# Shaping a minibinder against a bacterial PaaI family thioesterase

An arginine projects from a strand of this bacterial PaaI family thioesterase, offering a binder both a positive charge and a long side chain to lean on. Around it lie hydrophobic strand residues and, farther along, a loop with two neighboring aspartates.

Target sequence: MSEASNEPTRERDFPLPAFAEHVGIEIVRAESDRVIGRIVVGPQHSNGRDRVHGGAIMSLADTLGAIGTVLNLPPGAGTSTIESKTNFLAAGSGPHLIGEAIPLHIGRNTMVWQTTVRDADDRRIAVVTQTQLVLTPEQGRPA

The starting minibinder has 63 residues in three helices: PSAYELVLRSLNPEELEAMIAHHRRKLAEGRLSEREARKARKIIARGEELLRQHRAEQARAAQ

The two are predicted to dock like this:
Amino acid sequence: MSEASNEPTRERDFPLPAFAEHVGIEIVRAESDRVIGRIVVGPQHSNGRDRVHGGAIMSLADTLGAIGTVLNLPPGAGTSTIESKTNFLAAGSGPHLIGEAIPLHIGRNTMVWQTTVRDADDRRIAVVTQTQLVLTPEQGRPA
Amino acid sequence: PSAYELVLRSLNPEELEAMIAHHRRKLAEGRLSEREARKARKIIARGEELLRQHRAEQARAAQ
Repeated sequence: MSEASNEPTRERDFPLPAFAEHVGIEIVRAESDRVIGRIVVGPQHSNGRDRVHGGAIMSLADTLGAIGTVLNLPPGAGTSTIESKTNFLAAGSGPHLIGEAIPLHIGRNTMVWQTTVRDADDRRIAVVTQTQLVLTPEQGRPA
Repeated sequence: PSAYELVLRSLNPEELEAMIAHHRRKLAEGRLSEREARKARKIIARGEELLRQHRAEQARAAQ
């Protein structure tokens, strides 16, 4: 049973970028077919009207879909976001938000993720669909 | 397990207390349907169970 704890890069496979850390996104589970994260809601997430800012919701989904993509990339491949569409279904409130990303398509050239975002009342507050481009080592090589 | 349950398991004691307080406040306001109230009470009970587990672990670690 080779757990991620025995593979240093796998134990830290998803160090979050500074922006995701500033938003307060935490990963609860990261598997090739399911990525779950959360935000503990604080004043920094306010939209000024006692509701969670849509940008925080969008950032949670973007992070989870990117992680799911990375977990499915061939060795040496990269990724870039082509499109992300958010349907805001209800006003979100704390004390926490829950995101769950599942793959709709895992292909050689593209991956599509759907993230459902819920609040602490288990109310669905947004659904996000995002398309990730798969960049092969030749295509994704930095200059 | 559901994403909701997994997130509850990930909360530290302070975060669990905030979550429990949130649901207790909603129950006290009296605006929940019967189904919503049952759900809130189940969530509170689960949060309290997780808090007890944290406290038991803290007591063991202090020995």

All structures here are modelled, and computation, not experiment, decides whether a substitution helps, harms or leaves binding alone. Each variant is built on the running best and compared with it, and only improvements are carried forward.

At the start, binder helix 1 lies across the target's strands, including Arg38 and Ile98. Helices 2 and 3 reach the acidic loop bearing target Asp121 and Asp122.

## The strand face and its edge

Problem: What does p.Ala18Pro do in binder helix 2?

Solution: It gives a predicted loss. Alanine and proline both merely graze target Pro95, and binder Met19 even gains contact with that residue. The contacts do not explain the result, but proline lacks a backbone amide hydrogen and may disturb the helix.

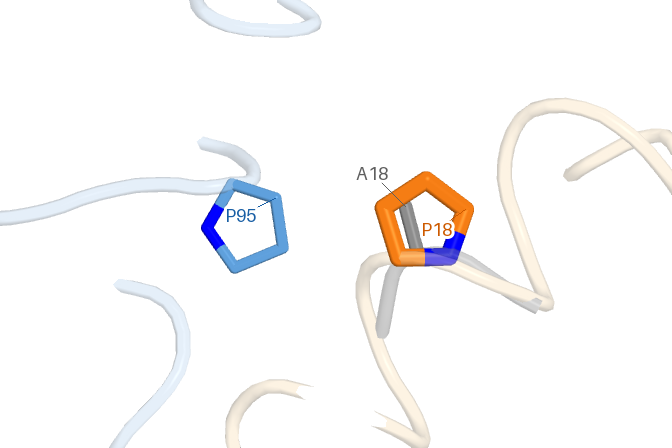
The p.Ala18Pro substitution beside target Pro95, with the old side chain gray, the new one orange and target residues blue. In every panel, a dashed line is a polar contact in that particular model; the text goes by what most predictions agree on, which may be fewer bonds.

Problem: How does the longer, polar side chain of p.Val7Gln fare in helix 1?

Solution: This variant is expected to be a weaker binder. Glutamine keeps valine's contacts with target Arg38 and Ile98 and adds His96. Although binder His23 gains packing, Ser10, Leu11 and Glu15 lose theirs against target Val28, Arg38 and Val40, respectively. Compact, nonpolar valine probably lets these neighbors settle closer.

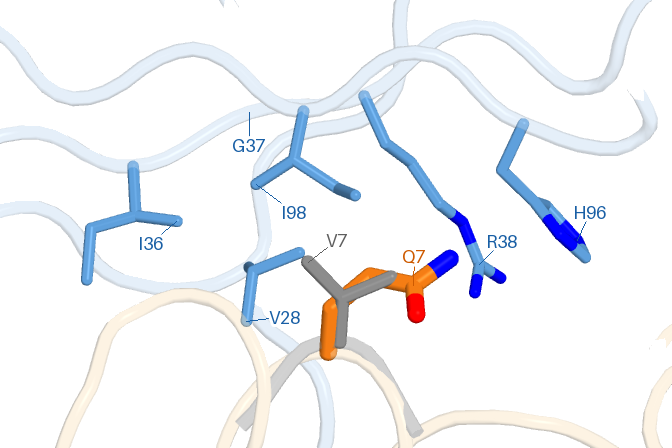
The p.Val7Gln substitution among target Val28, Arg38, His96 and Ile98.

Problem: What follows from p.Leu11Tyr, in the loop joining helices 1 and 2?

Solution: The predicted loss is large. Leucine rests against target Arg38, whereas the tyrosine variant cannot be placed reliably, leaving its contacts unknown. The bulky ring may not fit the space beside the arginine.

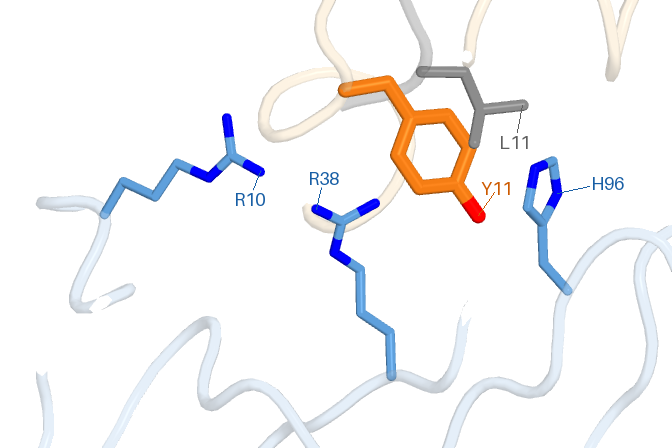
The p.Leu11Tyr substitution with target Arg10, Arg38 and His96.

## Around the acidic loop

Problem: Does removing a charge from helix 3 with p.Lys39Ile matter?

Solution: It is predicted to be tolerated, and Lys39 stays. Lysine lies against target Asp122 and forms a salt bridge, while isoleucine makes no lasting contact. Binder Ser10 also loses its backbone hydrogen bond to target Arg38. The salt bridge may be worth little because water competes for both charges.

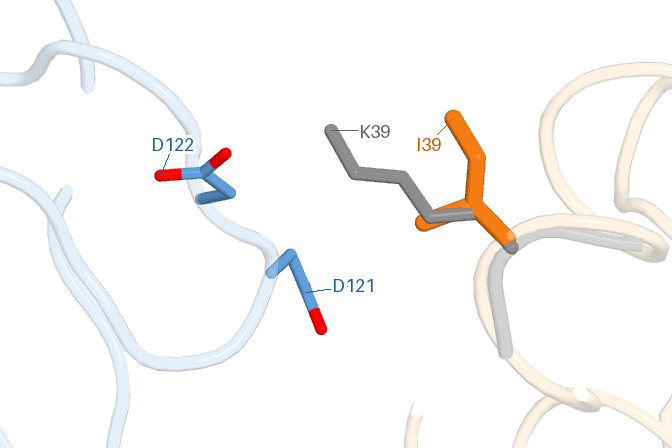
The p.Lys39Ile substitution near target Asp121 and Asp122.

Problem: What happens when p.Tyr4Arg trades a ring for a positive charge in helix 1?

Solution: Predicted binding is about the same, so Tyr4 remains. Tyrosine contacts target Ile98, Ala120 and Asp122 and hydrogen-bonds to the Ala120 backbone. Arginine keeps the Ile98 contact and forms a salt bridge with Asp122, which may offset what is given up.

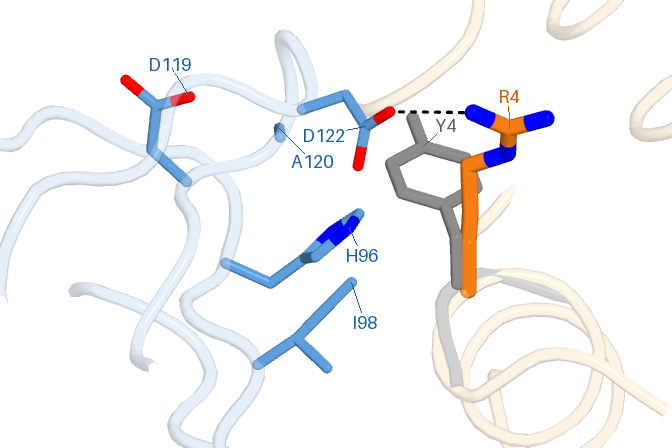
The p.Tyr4Arg substitution with target Ile98, Ala120 and Asp122.

Problem: How does p.Lys26Arg, an exchange of basic residues in helix 2, compare?

Solution: There is no clear predicted gain or loss, and Lys26 is retained. Either side chain lies against target Asp121 and pairs with its charge. Arginine avoids lysine's close approach to the like-charged target Arg123, but binder Ser10 loses its hydrogen bonds to target Arg38. These effects may cancel.

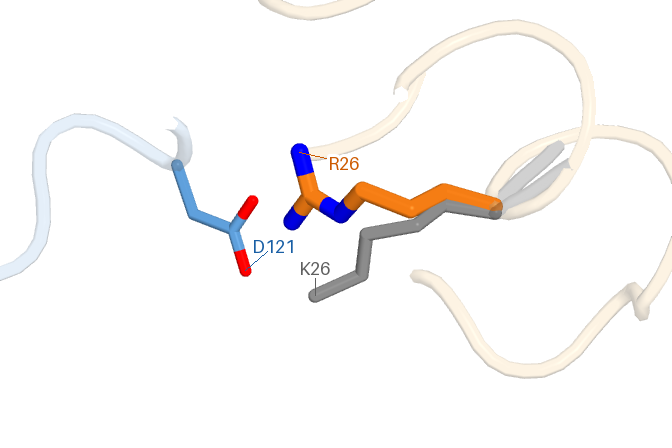
The p.Lys26Arg substitution at target Asp121, with the old binder laid onto the new pose.

## Near target His96

Problem: What is the effect of p.Leu8Pro within helix 1?

Solution: It is predicted to be severely damaging. Leucine only brushes target His96, yet the proline variant has no dependable bound arrangement. With so little direct contact to lose, the likelier cause is distortion of the helix that presents binder Val7 and Ser10.

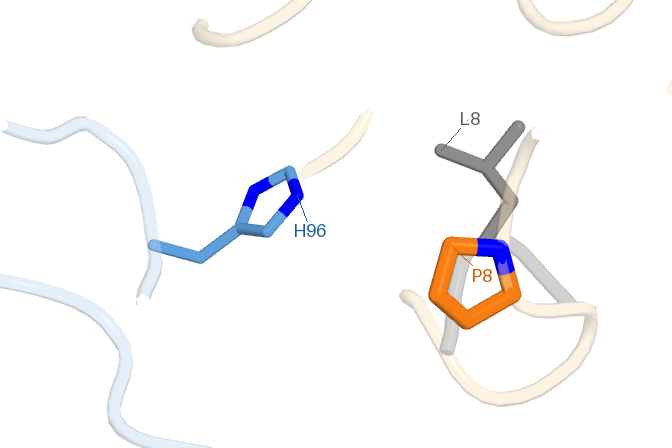
The p.Leu8Pro substitution near target His96, with the variant laid onto the earlier design's pose.

Problem: How does the connecting loop respond to an isomer of leucine, p.Leu11Ile?

Solution: The variant is a far poorer predicted binder. Leucine's contact with target Arg38 gives way to a complex too uncertain to interpret. Isoleucine is similarly hydrophobic but branches nearer the backbone. Together with the tyrosine result, this suggests that the position depends on leucine's particular shape.

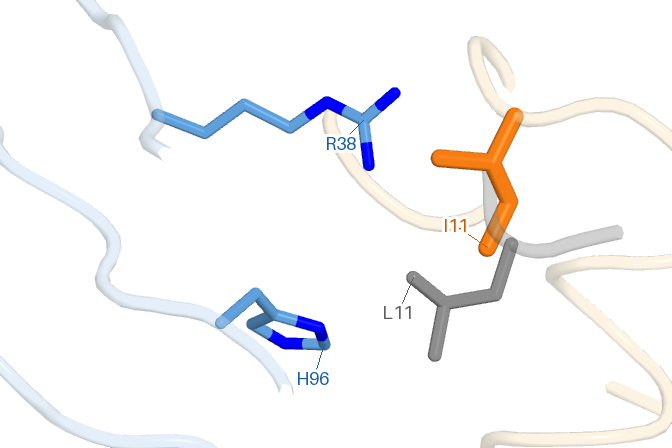
The p.Leu11Ile substitution beside target Arg38 and His96.

Problem: What comes of shortening a helix 2 side chain with p.Met19Ser?

Solution: This is a predicted gain, and the variant becomes the running best. Methionine presses against target His96, while serine only skims Pro95 and His96. Binder Lys26 also loses its packing against target Asp121. No new interaction explains the gain, though a small polar residue may be easier to accommodate here.

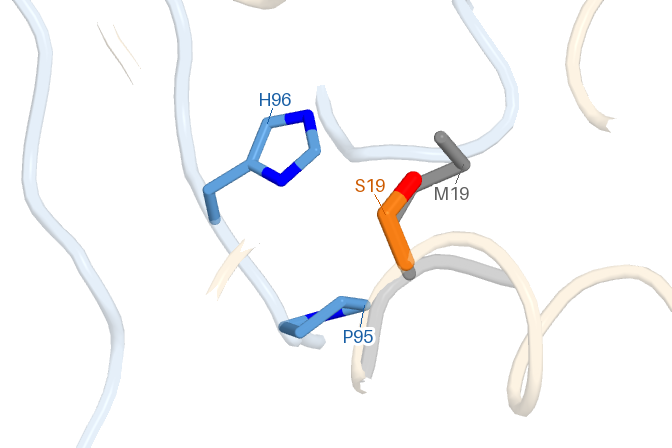
The p.Met19Ser substitution next to target Pro95 and His96.

## The outskirts of the interface

Problem: With Ser19 in place, what does p.Gln53Met do farther along helix 3?

Solution: It is predicted to be tolerated, but is not carried forward. Glutamine has no persistent partner on the target, and methionine just grazes target Glu3 and Ser5. Such glancing contact near a chain end probably buries little hydrophobic surface.

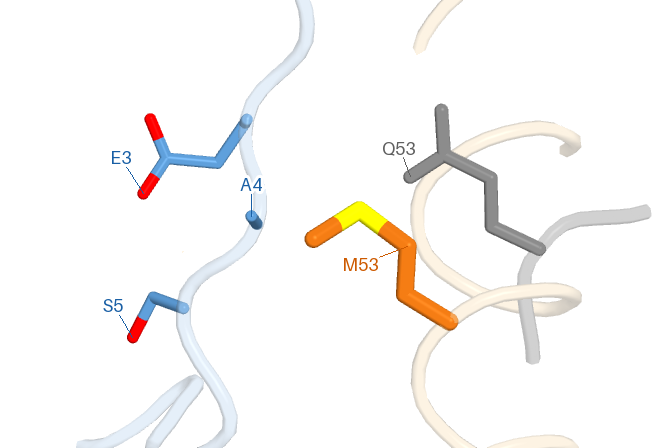
The p.Gln53Met substitution with target Glu3, Ala4 and Ser5.

Problem: Does p.Pro1Gln, at the binder's amino terminus, change anything?

Solution: The variant is a comparable predicted binder, so Pro1 stays. Both residues hydrogen-bond to target Arg34 through their backbone, which plausibly explains why the side chain makes little difference.

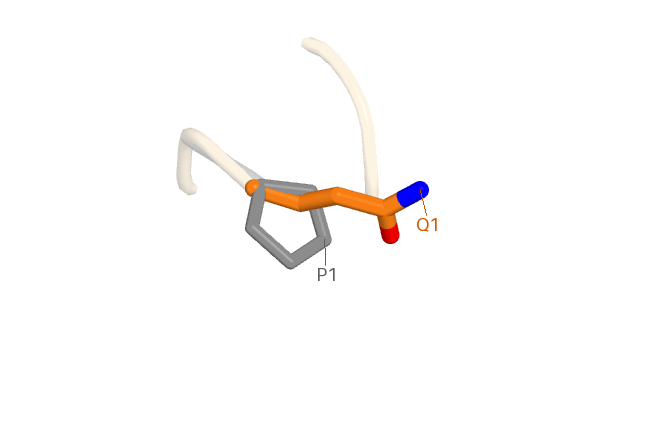
The p.Pro1Gln substitution, with no target residue close enough to be drawn.

## Side chains facing target Asp122

Problem: How does p.Ile43Tyr, which brings a phenol ring into helix 3, fare?

Solution: It is predicted to be advantageous and joins Ser19 in the running best. Isoleucine makes no sustained contact, whereas tyrosine lies against target Asp122 and hydrogen-bonds to it. Its longer reach and hydroxyl donor appear to suit the acidic loop.

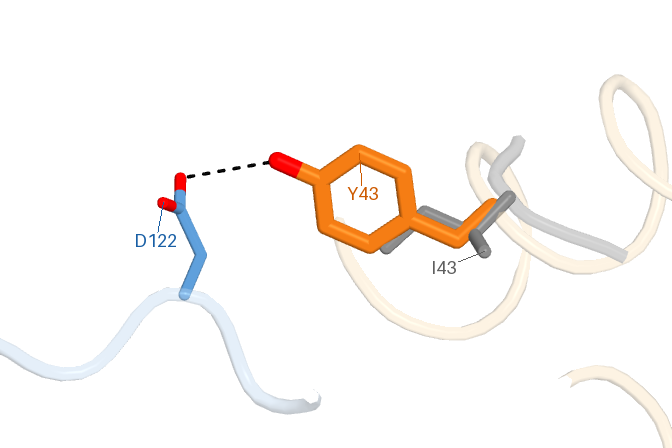
The p.Ile43Tyr substitution beside target Asp122.

Problem: What happens when p.Tyr4Phe removes a hydroxyl from helix 1?

Solution: The result is a poorer predicted binder. The ring still meets target Ile98, Ala120 and Asp122, but the hydrogen bond to the Ala120 backbone disappears, as does the one from binder Tyr43 to Asp122. Arginine gives up the Ala120 bond without penalty, so the trouble may be a bulky, wholly nonpolar group beside a polar loop.

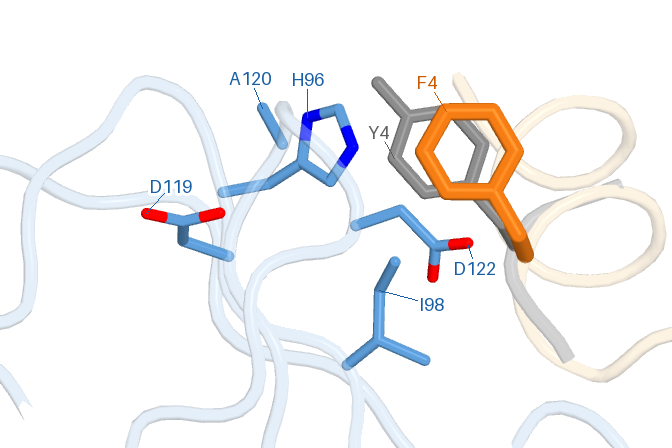
The p.Tyr4Phe substitution among target Ile98, Ala120 and Asp122.

## Polar contacts across the strands and loop

Problem: What does neutralizing a helix 2 carboxylate with p.Glu15Gln do?

Solution: Predicted binding holds roughly steady, and Glu15 is kept. The salt bridge to target Arg38 goes, while the similarly shaped glutamine still rests on Val40. The charge pair therefore seems dispensable, at least while that packing remains.

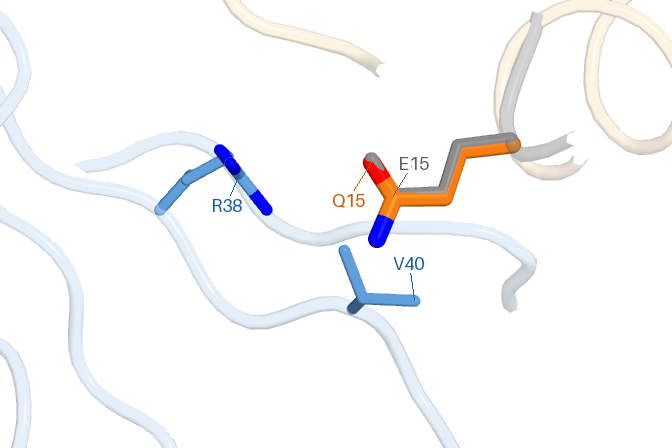
The p.Glu15Gln substitution with target Arg38 and Val40.

Problem: How does p.Tyr43Phe compare with the tyrosine now in helix 3?

Solution: The variant is expected to be a weaker binder. Phenylalanine preserves the contact with target Asp122 but cannot hydrogen-bond to it. Because only the hydroxyl differs, that group probably contributes to tyrosine's advantage in this running best.

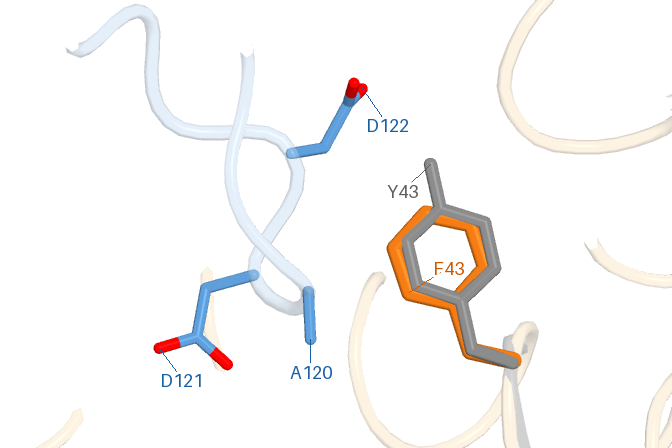
The p.Tyr43Phe substitution near target Ala120, Asp121 and Asp122.

Problem: What is the outcome of p.Ser10Lys at the end of helix 1?

Solution: It is predicted to be damaging. In the running best, serine sits against target Val28. Lysine keeps this contact but brings its positive charge close to target Arg12, making repulsion a plausible cause.

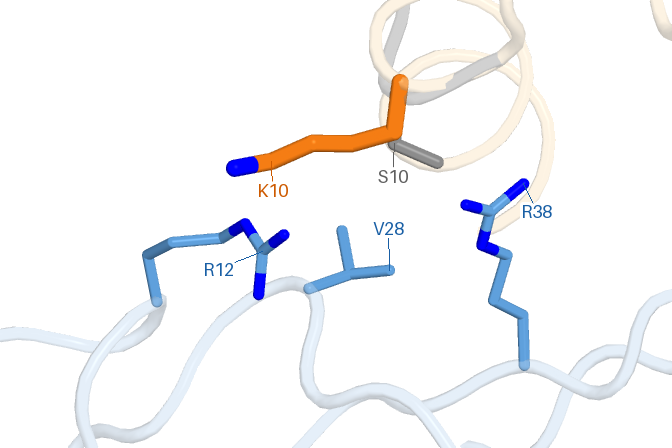
The p.Ser10Lys substitution with target Arg12, Val28 and Arg38.

Problem: How does p.Tyr4Asn, replacing the helix 1 ring with a small amide, fare?

Solution: This variant is expected to be a stronger binder and becomes the running best. Of tyrosine's contacts, asparagine keeps only target Ile98. Binder His23 shifts its hydrogen bond from the target's Ala120 backbone to Asp121 and also packs there. Meanwhile, binder Lys26 loses its salt bridge to Asp121, and Tyr43 its hydrogen bond to Asp122.

Phenylalanine also costs the hydrogen bonds at positions 4 and 43, with the opposite outcome, so those bonds alone cannot decide the matter. A small polar residue may let the binder settle differently against the loop.

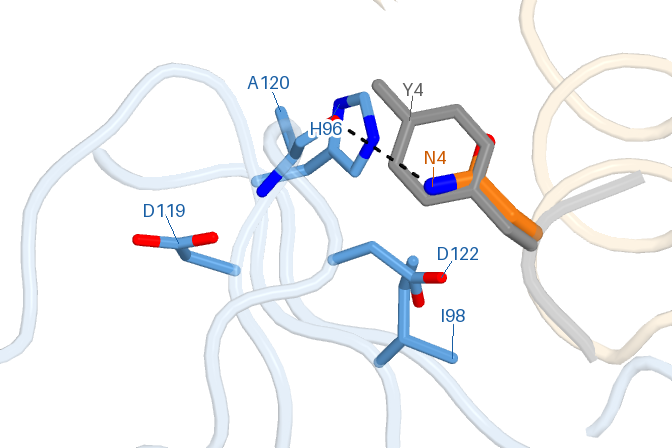
The p.Tyr4Asn substitution among target Ile98, Ala120 and Asp122.

Problem: With Asn4 present, what does a positive charge from p.Tyr43Arg do in helix 3?

Solution: It is predicted to be tolerated, and Tyr43 stays. Tyrosine now only brushes target Ala120 and Asp122. Arginine lies against target Asp121 and hydrogen-bonds to its backbone, while binder Lys39 loses its salt bridge to Asp122. The loop seems to accept either arrangement.

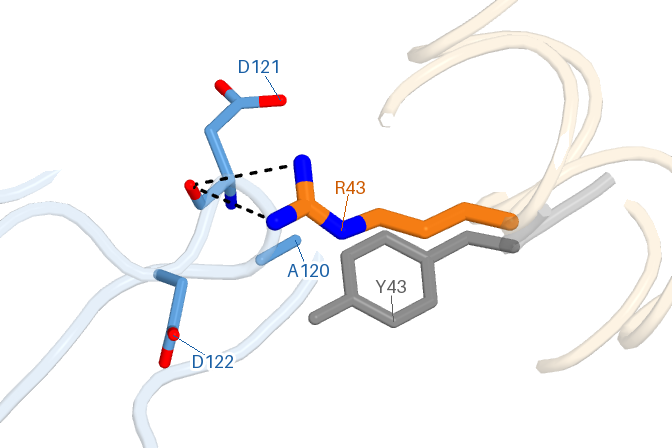
The p.Tyr43Arg substitution near target Ala120, Asp121 and Asp122.

## The whole interface

The overall best design is p.Tyr4Asn + p.Met19Ser + p.Ile43Tyr. It is a far better predicted binder than the starting design, and its interface is modelled with confidence.

Final sequence: PSANELVLRSLNPEELEASIAHHRRKLAEGRLSEREARKARKYIARGEELLRQHRAEQARAAQ

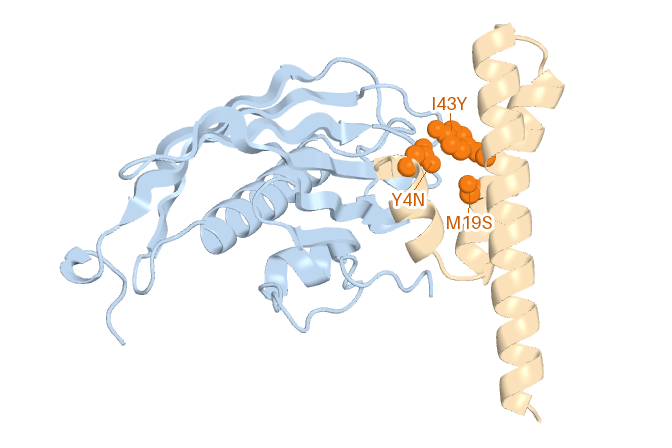
The whole final complex, with the target pale blue, the binder pale orange and side chains that differ from the start as orange spheres.

On the strands, the predictions favor closely fitting side chains around target Arg38: compact, nonpolar Val7, leucine specifically at position 11, and small Ser10, which hydrogen-bonds to the arginine in the final model. Binder Ala3 and Leu6 extend this surface over target Ile36, Glu100 and Arg29, though neither is varied. Position 15 accepts glutamate or glutamine against target Val40.

Toward the loops, the predictions favor small polar residues at binder positions 4 and 19 and a long hydrogen-bond donor, tyrosine or arginine, at 43. Binder His22 and His23, also unvaried, hydrogen-bond to target Asp121. Individual salt bridges appear to matter less than fit.

The predictions argue against proline within the contacting helices, reshaping Leu11, a longer polar residue at 7, positive charge at 10 near target Arg12, and phenylalanine at 4 or 43, where it offers the acidic loop no hydrogen bond.